This is a small helical binder of 75 residues, aimed at RuvA, a bacterial protein that helps move Holliday junctions along DNA during recombination. These binding calls come out of structure prediction; nobody has measured them, and the structures are computed too.

Target, RuvA: MIAYLEGRVINVDLDAMVVLAGGVGYRVYYIGFSPENGDNVSVHIHDYIREDRHELFGFTDIGLLKLFEKLIDISGVGPKLAQKILRAGSSEELHRHILGGDIDFLTAISGVGKKTAQKIILELKGVLVQEQESSPEDSDTIDALVSLGYQRRDAVAIIKHLTAESPEDRIREALKYFSNG
Starting binder: SRLLRAVERSLERVFVEFEMSERQQERLERAVMAAARAYQHSSPAALLLGFVRAFRREAVSVRDLAPFVRHLRSQ

A model of the two together, with the target as the first chain:
């Protein structure tokens, strides 16, 4: 199971790129960013494995990765439709529209009919409302702490203790935690 | 401004240490400088958040973010 890739982009198509890593070219369906040939990229991977399919979906935002995983669990939502949905907005925008029951936003996406949009909202709204605790997808705070020289393990460990809601305030709170400890 | 010049110098450091195509450098520089201009009068946490998001949008790893931040703090 592939969870993360770093490498050079040697080919880019409309919805997939080939990342050369360790002498191996991986075809990755990218979501939430725009790679170009020659780029050095670092991406989180959902390794989609079925009897007749093996596809890699690549994200720079763990929040989008988590939302992708929730979307593909919905009957009638496959990985390509999920990719299309996630290209329609940021993780924050998609959360807001789903939590608000915004059928019109979803149905504006090609391939998303009214029944599919209703199903997405029905199945995800309760899950997203219940995610009030800090979670592994708080990559803003983790990356900020790691960039300041703290160990990733220590950064991850404190996420569940943060009470602030905004990303800026969560980073500020986390920094105070490490200065006291 | 002083911050913007420091950011420029720190980006040049990352570009020298980690091979990037000229196009990738231009995109990353544009994103980072936009964040610096937007948050230059904001808290250090807001500025840092802006840099994290700029690097992520350009698919540049935390490996390159850390030396950039380290160099910037030494200014």
């Amino acid at each position: 199971m592939i969870a993360y890739l770093e490498g050079r982009v040697i080919n880019v198509d409309l919805d997939a790129m080939v990342v050369l890593a360790g002498g191996v070219g991986y075809r990755v369906y990218y979501i939430g960013f725009s790679p170009e040939n020659g780029d050095n990229v670092s991406v989180h991977i959902h390794d989609y494995i079925r009897e007749d399919r093996h596809e890699l979906f690549g994200f720079t935002d763990i929040g989008l990765l988590k939302l992708f995983e929730k979307l593909i669990d919905i009957s009638g939502v496959g990985p390509k439709l999920a990719q299309k949905i996630l290209r329609a907005g940021s993780s924050e925008e998609l959360h807001r529209h789903i939590l608000g029951g915004d059928i019109d936003f979803l149905t504006a996406i090609s391939g998303v009919g009214k029944k599919t949009a209703q199903k997405i909202i029905l199945e995800l709204k309760g899950v997203l409302v219940q995610e009030q605790e800090s979670s592994p997808e708080d990559s803003d705070t983790i990356d900020a702490l790691v960039s300041l020289g703290y160990q990733r393990r220590d950064a991850v460990a404190i996420i569940k203790h943060l009470t602030a809601e905004s990303p800026e305030d969560r980073i500020r709170e986390a920094l105070k935690y490490f200065s006291n400890g | 401004s002083r911050l913007l010049r420091a950011v420029e110098r720190s980006l040049e450091r990352v570009f020298v240490e980690f091979e990037m195509s000229e196009r990738q450098q231009e995109r990353l520089e544009r994103a980072v400088m936009a964040a610096a201009r937007a948050y230059q009068h904001s808290s250090p946490a807001a500025l840092l958040l802006g840099f994290v998001r700029a690097f992520r949008r350009e698919a540049v790893s935390v490996r390159d973010l850390a030396p950039f931040v380290r160099h910037l703090r030494s200014q």

In the starting model, the binder lays three of its helices and the loops between them against RuvA. Helix 3 runs through the middle. Its Leu48, Leu49 and Val52 pack on target residues that include Ala144, Leu148, Pro167 and Ile171, while its Arg53 and Arg56 form salt bridges with target Asp140, and Arg56 also with Asp143. On one side, Arg23, Gln24 and Arg27 of helix 2 reach target Glu36, Asp39 and Asn40. On the other, Leu65, Ala66 and Val69 of helix 4 pack on target Ser147. In the loop before helix 4, Ala59 packs on target Phe33 and Val41.

Each design below alters the reference, meaning the best design so far. The reference begins as the starting binder and changes only when a design is predicted to beat it.

Q: What is the net effect on binding when the reference is altered to give the Leu49 to Phe variant?

A: A net loss in predicted binding, so the reference stays. Leu49, on helix 3, packs on target Asp140, Pro167 and Ile171. Phe49 keeps all three and adds Thr141 and Ala144, but binder Ser43 loses its hydrogen bond to Arg172 and Arg56 loses one to the backbone of Ser139. The larger ring probably fills space at its neighbors' expense.

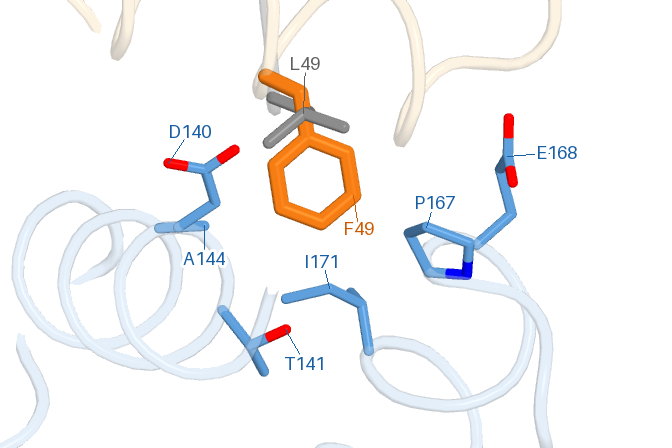
Leu49 to Phe near target Asp140, Thr141, Ala144, Pro167, Glu168 and Ile171, with the old side chain gray, the new one orange and target residues blue. Dashes in these pictures mark polar contacts in a single prediction; the description keeps to bonds found in a majority of the models.

Q: Does combining Arg27 to His, Arg53 to His and Leu65 to His confer improved recognition of the target?

A: No, predicted recognition worsens, and by a lot; the reference is unchanged. Arg27 pairs with target Glu36 and Asp39, Arg53 pairs with Asp140, and Leu65 packs on Ser147. With three histidines, the model no longer settles on a trustworthy placement. Histidine is mostly uncharged at neutral pH, so weaker pairing with those acids is a likely factor, though the three substitutions can't be separated.

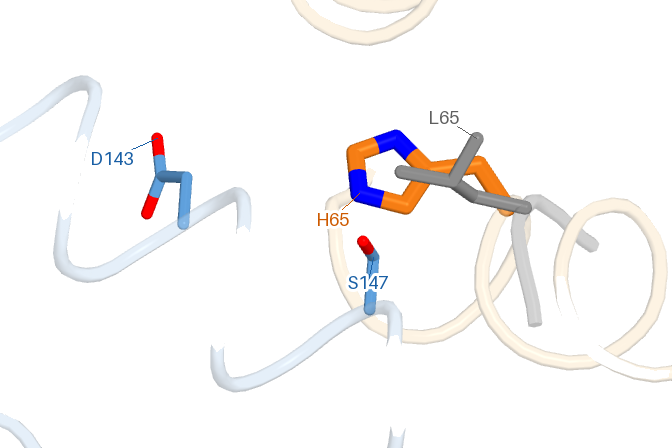
Leu65 to His, shown with target Asp143 and Ser147.

Q: Would you be able to tell me whether Leu48 to Tyr damages the interface between this binder and the target?

A: Yes, binding is predicted to suffer badly, and the reference stands. Leu48 sits mid-interface on helix 3, packed on target Ala144 and Leu148. With Tyr48 the predicted complex loses its definition, so there are no new contacts to read. A bulkier side chain with a polar hydroxyl probably suits this greasy spot poorly.

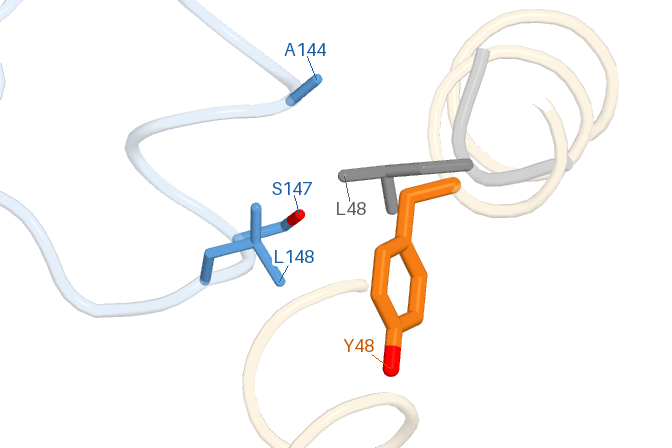
Leu48 to Tyr, shown with target Ala144, Ser147 and Leu148.

Q: Does the variant with Ala6 to Arg, Ala59 to Gly and Ala66 to Arg gain or lose affinity for the target compared with the reference?

A: It is predicted to lose affinity, so it is not carried forward. Position 6 has no steady target contact before or after. Arg66 still packs on target Ser147 and adds hydrogen bonds to the backbone of Val146 and Tyr150. Gly59 keeps its backbone hydrogen bond with Ser42 but drops Ala59's packing on Phe33 and Val41, and Arg56 loses its bond to the backbone of Ser139. The missing methyl group at 59 may contribute, but the bundle doesn't prove it.

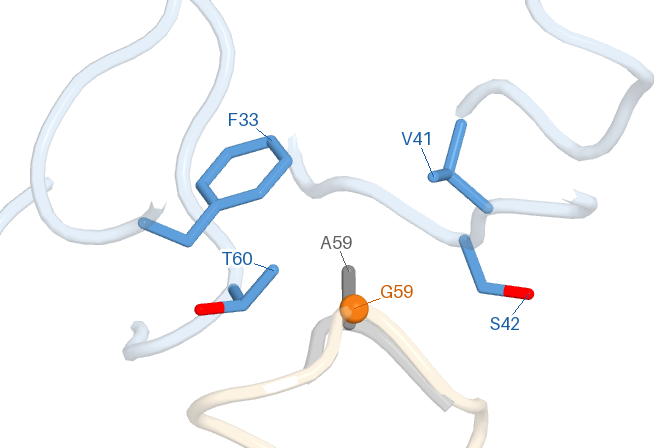
Ala59 to Gly, shown with target Phe33, Val41, Ser42 and Thr60.

Q: Would Glu19 to Gly help or hurt the interaction with the target?

A: Neither, really: predicted binding is about the same, and the reference is kept as it was. Glu19 lies in a loop, where its backbone, not its side chain, hydrogen-bonds to target Asn40. Gly19 has no steady contact. The glutamate side chain was touching nothing on the target, which probably explains why its removal costs so little.

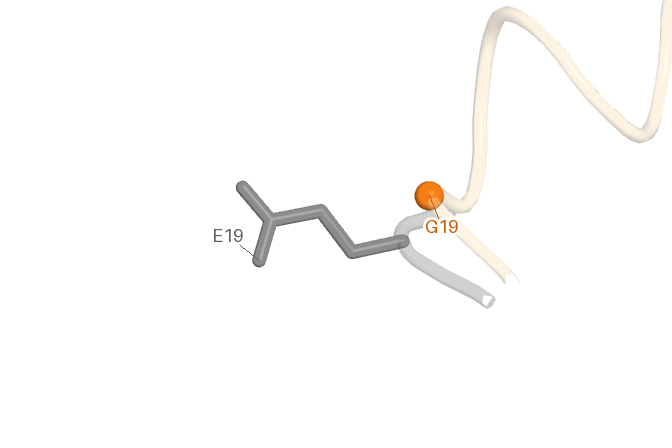
Glu19 to Gly, with no target residue close enough to be drawn.

Q: Verdict on Leu49 to Lys?

A: Detrimental, by a large predicted margin; the reference holds. This is the helix 3 position where Leu49 packs on target Asp140, Pro167 and Ile171. With Lys49 the model finds no dependable way to dock the binder. Asp140 might seem to invite a positive charge, but burying a lysine beside proline and isoleucine is probably costly.

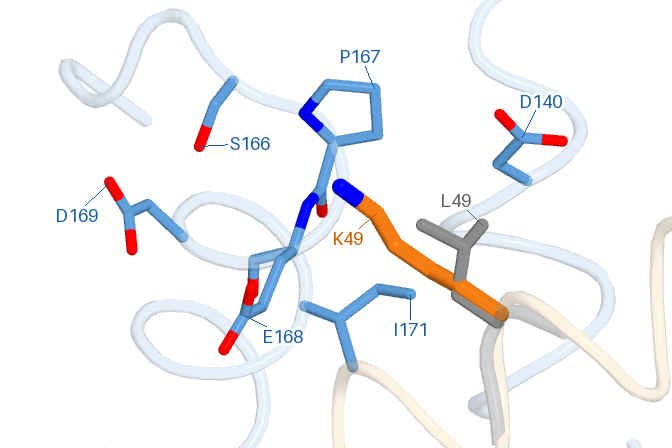
Leu49 to Lys, laid onto the earlier design's pose, with target Asp140, Ser166, Pro167, Glu168, Asp169 and Ile171.

Q: What is the net effect on binding when the reference is altered to give the variant with Glu8 to Arg, Gln24 to Lys and Ala59 to Gly?

A: A net loss in predicted binding, and the reference remains. Position 8 makes no steady contact either way. Gln24 packs on target Asp39 and bonds to the backbone of Asn40; Lys24 instead forms a salt bridge with Asp39 and bonds to the backbone of Ser34. Meanwhile Arg27 loses its own salt bridge with Asp39, and Gly59 retains only glancing contacts. One plausible reading is that the new lysine competes with Arg27 for the same acid.

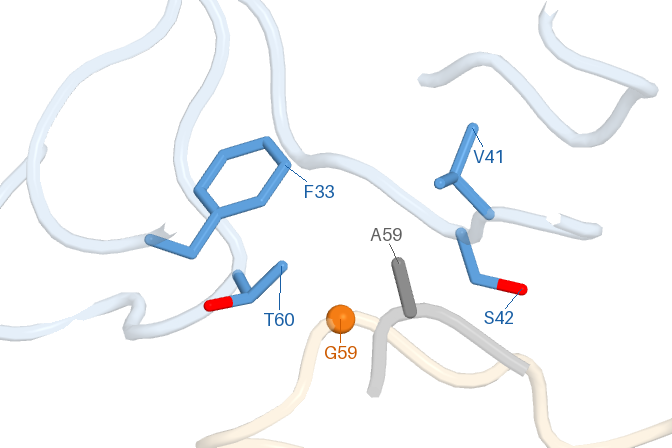
Ala59 to Gly in this combination, shown with target Phe33, Val41, Ser42 and Thr60.

Q: Does combining Ala45 to Lys, Leu49 to Ala and Ala59 to Ile confer improved recognition of the target?

A: No, recognition is predicted to be far worse, and the reference is untouched. Ala45 packs on target Ile171, Leu49 on Asp140, Pro167 and Ile171, and Ala59 on Phe33 and Val41. None of the replacements has a reliable modelled contact. Cutting Leu49 back to alanine removes greasy surface, a likely part of the problem, but the other two changes may matter as much.

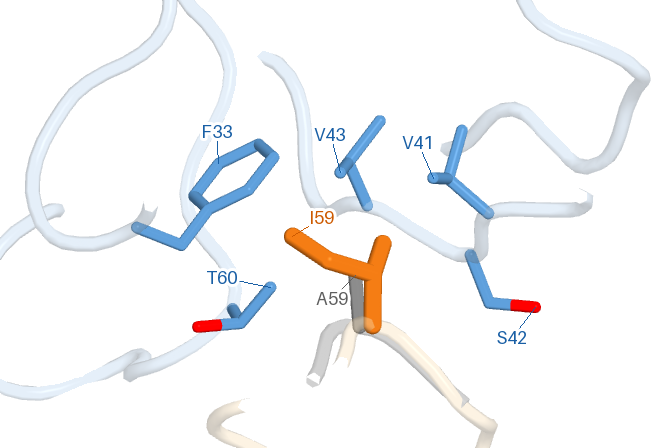
Ala59 to Ile, laid onto the earlier design's pose, with target Phe33, Val41, Ser42, Val43 and Thr60.

Q: Would you be able to tell me whether Arg56 to Phe damages the interface between this binder and the target?

A: Yes, binding is expected to suffer severely, so the reference stays put. Arg56, late in helix 3, forms salt bridges with target Asp140 and Asp143, bonds to the backbone of Ser139, and packs on Thr60 and Asp61. With Phe56 the predicted pose falls apart. Phenylalanine has no charge to offer two aspartates, the likeliest reason for the drop.

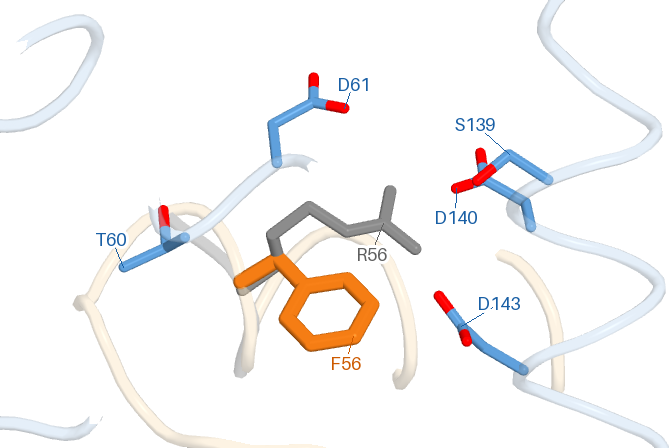
Arg56 to Phe, shown with target Thr60, Asp61, Ser139, Asp140 and Asp143.

Q: Does the variant with Ala45 to Pro, Pro67 to Ala and Ser74 to Ala gain or lose affinity for the target compared with the reference?

A: It is predicted to gain affinity, and it becomes the new reference. Ala45, at the start of helix 3, packs on target Ile171; Pro45 packs on both Ile171 and Arg172. Positions 67 and 74, on helix 4, have no steady target contact before or after. The wider proline contact is a plausible contributor, but the three substitutions arrive together and none can claim the gain.

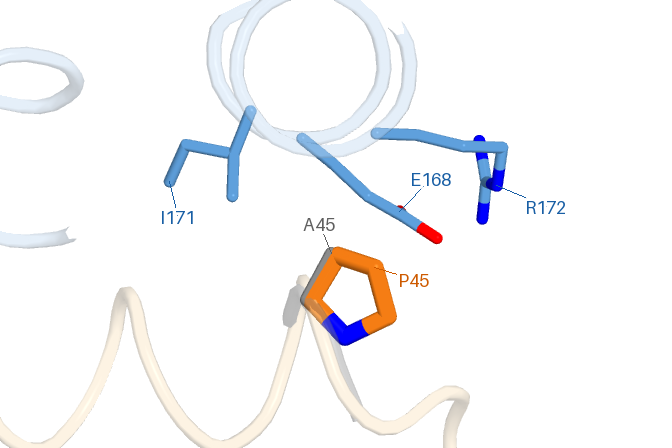
Ala45 to Pro, shown with target Glu168, Ile171 and Arg172.

Q: Would combining Arg23 to Tyr, Ala46 to Arg and Arg53 to Lys help or hurt the interaction with the target?

A: Hurt, and heavily, by prediction; the reference with Pro45 is retained. Tyr23 packs on target Glu36 where Arg23 formed a salt bridge. Arg46 packs on Glu168, as Ala46 did. Lys53 keeps the salt bridge with Asp140 and adds one with Glu92. Losing the charge pair at Glu36 may hurt, but the contacts that remain don't account for so large a fall.

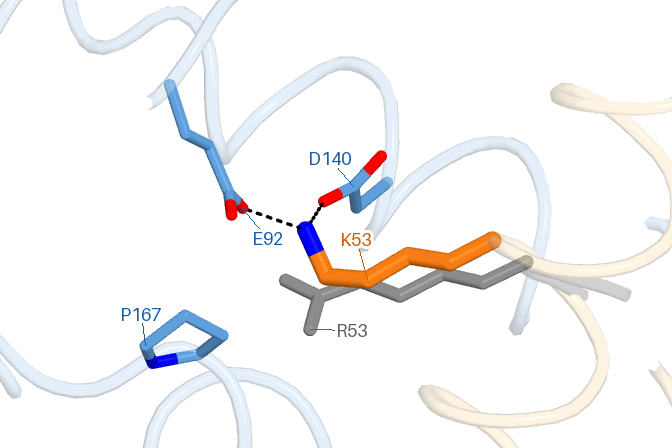
Arg53 to Lys, shown with target Glu92, Asp140 and Pro167.

Q: Verdict on Ser61 to Ala?

A: Beneficial, by prediction, and this design becomes the reference. Residue 61 sits in the loop before helix 4, and both Ser61 and Ala61 only graze target Glu6 and Ser42. The one listed gain is elsewhere: the backbone of binder Phe18 now hydrogen-bonds to Asn40. The local contacts don't explain the improvement.

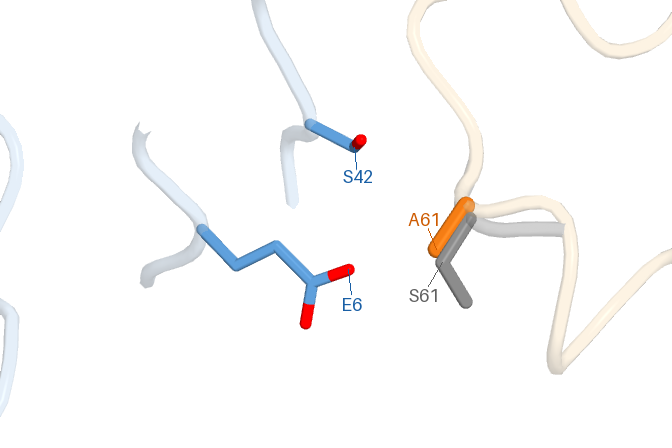
Ser61 to Ala, shown with target Glu6 and Ser42.

Q: What is the net effect on binding when the reference is altered to give the variant with Arg56 to Leu, Leu65 to Thr and Ala66 to Lys?

A: A large net loss in predicted binding; the reference carries on. Arg56 again gives up its salt bridges with target Asp140 and Asp143, while Leu65 and Ala66 both pack on Ser147. No convincing placement emerges for the variant. Leucine can't replace arginine's charge, which probably matters, though the helix 4 substitutions may share the blame.

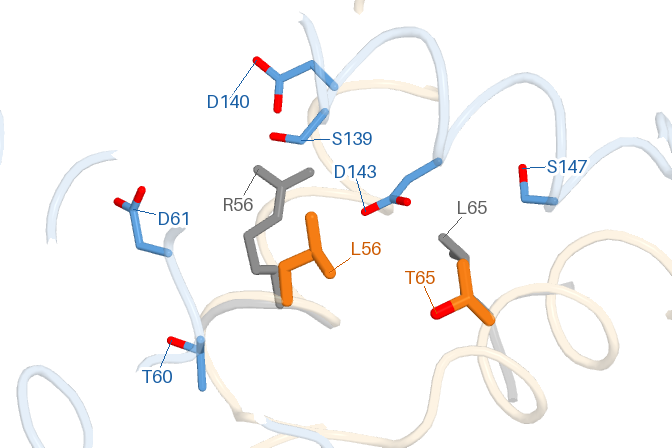
Arg56 to Leu and Leu65 to Thr, laid onto the earlier design's pose, with target Thr60, Asp61, Ser139, Asp140, Asp143 and Ser147.

Q: Does Ala46 to Glu confer improved recognition of the target?

A: No, predicted recognition worsens, and the reference is kept. Ala46, on helix 3, packs on target Glu168. Glu46 does too, but it places a negative charge close to another. Arg73 gains a hydrogen bond to the backbone of Leu148, while Phe18 loses its bond to Asn40. Repulsion between the two glutamates is the likely cost.

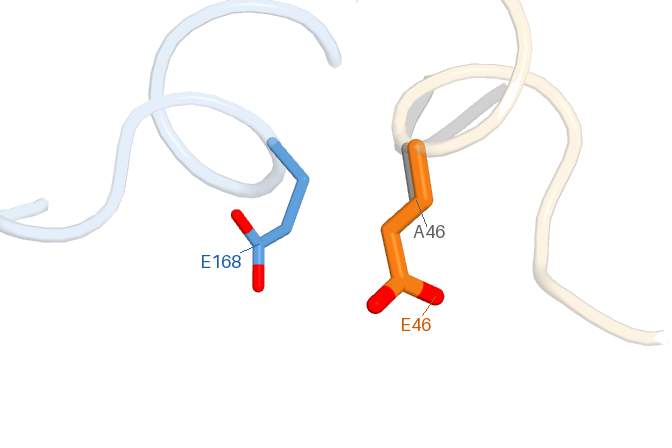
Ala46 to Glu, shown with target Glu168.

Q: Would you be able to tell me whether combining Gln24 to Thr, Ser43 to Trp and Val60 to Asn damages the interface between this binder and the target?

A: Yes, binding is predicted to suffer greatly, leaving the reference in place. Gln24 packs on target Asp39 and bonds to the backbone of Asn40, Ser43 bonds to Glu168 and Arg172, and Val60 grazes Ser42. The variant has no pose worth trusting. Threonine is shorter than glutamine, and tryptophan is far bulkier than serine; either could disturb the fit, and the bundle can't say which does.

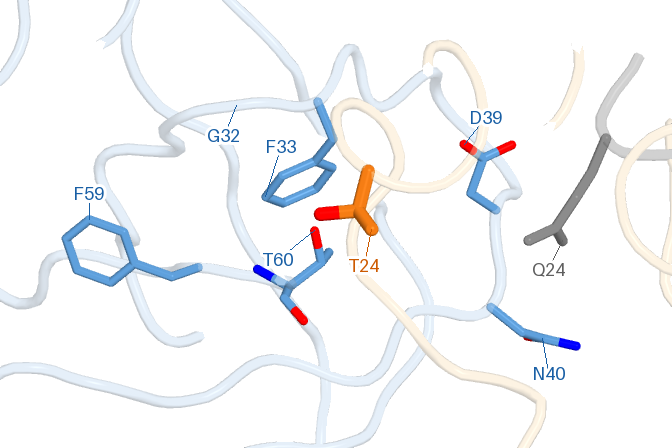
Gln24 to Thr, laid onto the earlier design's pose, with target Gly32, Phe33, Asp39, Asn40, Phe59 and Thr60.

Q: Does the Val60 to Ile variant gain or lose affinity for the target compared with the reference?

A: It is predicted to lose affinity, so the reference remains. Val60, in the loop before helix 4, makes only light contact with target Ser42, and Ile60 makes no steady contact. Arg56 gains packing on Asp61 and Ser139, yet Phe18 loses its backbone bond to Asn40. The extra bulk may shift the loop slightly, but the contacts don't settle it.

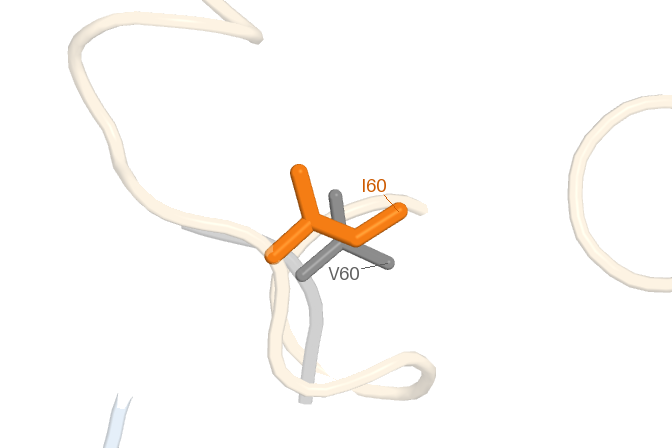
Val60 to Ile, with no target residue close enough to be drawn.

Q: Would combining Arg23 to Lys, Leu65 to Ile and Ala66 to Asp help or hurt the interaction with the target?

A: Hurt, with a large predicted loss, and the reference is not replaced. Arg23 forms a salt bridge with target Glu36, while Leu65 and Ala66 pack on Ser147. The model can't place this variant with confidence. Lysine keeps the charge and isoleucine stays greasy, so the new acid at 66 is the sharpest chemical change, but its share of the loss is unproven.

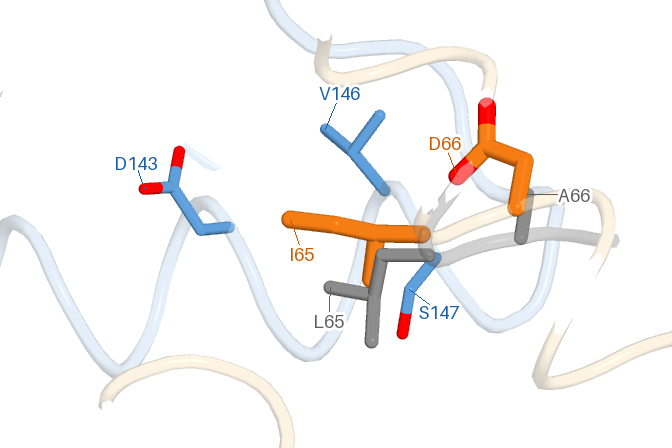
Leu65 to Ile and Ala66 to Asp, shown with target Asp143, Val146 and Ser147.

The best design overall is therefore the reference that carries Ala45 to Pro, Ser61 to Ala, Pro67 to Ala and Ser74 to Ala. It is predicted to bind far better than the starting binder.

Final binder: SRLLRAVERSLERVFVEFEMSERQQERLERAVMAAARAYQHSSPPALLLGFVRAFRREAVAVRDLAAFVRHLRAQ

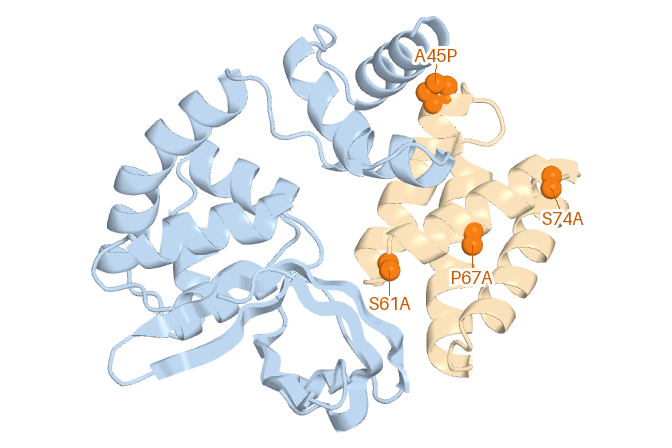
The whole final complex, with RuvA pale blue, the binder pale orange and the side chains that differ from the start as orange spheres.

What does this target want from a binder? The predictions favor a greasy center flanked by positive charge. At 49, leucine outperforms phenylalanine and lysine, and alanine fails in a combination; at 48, leucine is much better than tyrosine. Arginine at 56 looks essential for meeting target Asp140 and Asp143, since phenylalanine alone and leucine in a bundle both do far worse. Arginines at 23, 27 and 53 also face acids, and every combination that replaces them loses heavily, though none isolates a single position.

The edges call for restraint. Small alanine suits 46, where glutamate meets target Glu168, and probably 59, where glycine and isoleucine appear only in losing bundles. Keeping Leu65 and Ala66 against Ser147 is the safer choice on the same evidence. Proline at 45 and alanine at 61 are favored, the first with its partners and the second on its own, while 19 tolerates glycine. Above all, avoid adding acids beside the target's acids, swapping Arg56 for a greasy residue, or forcing bulk or charge into the leucine positions.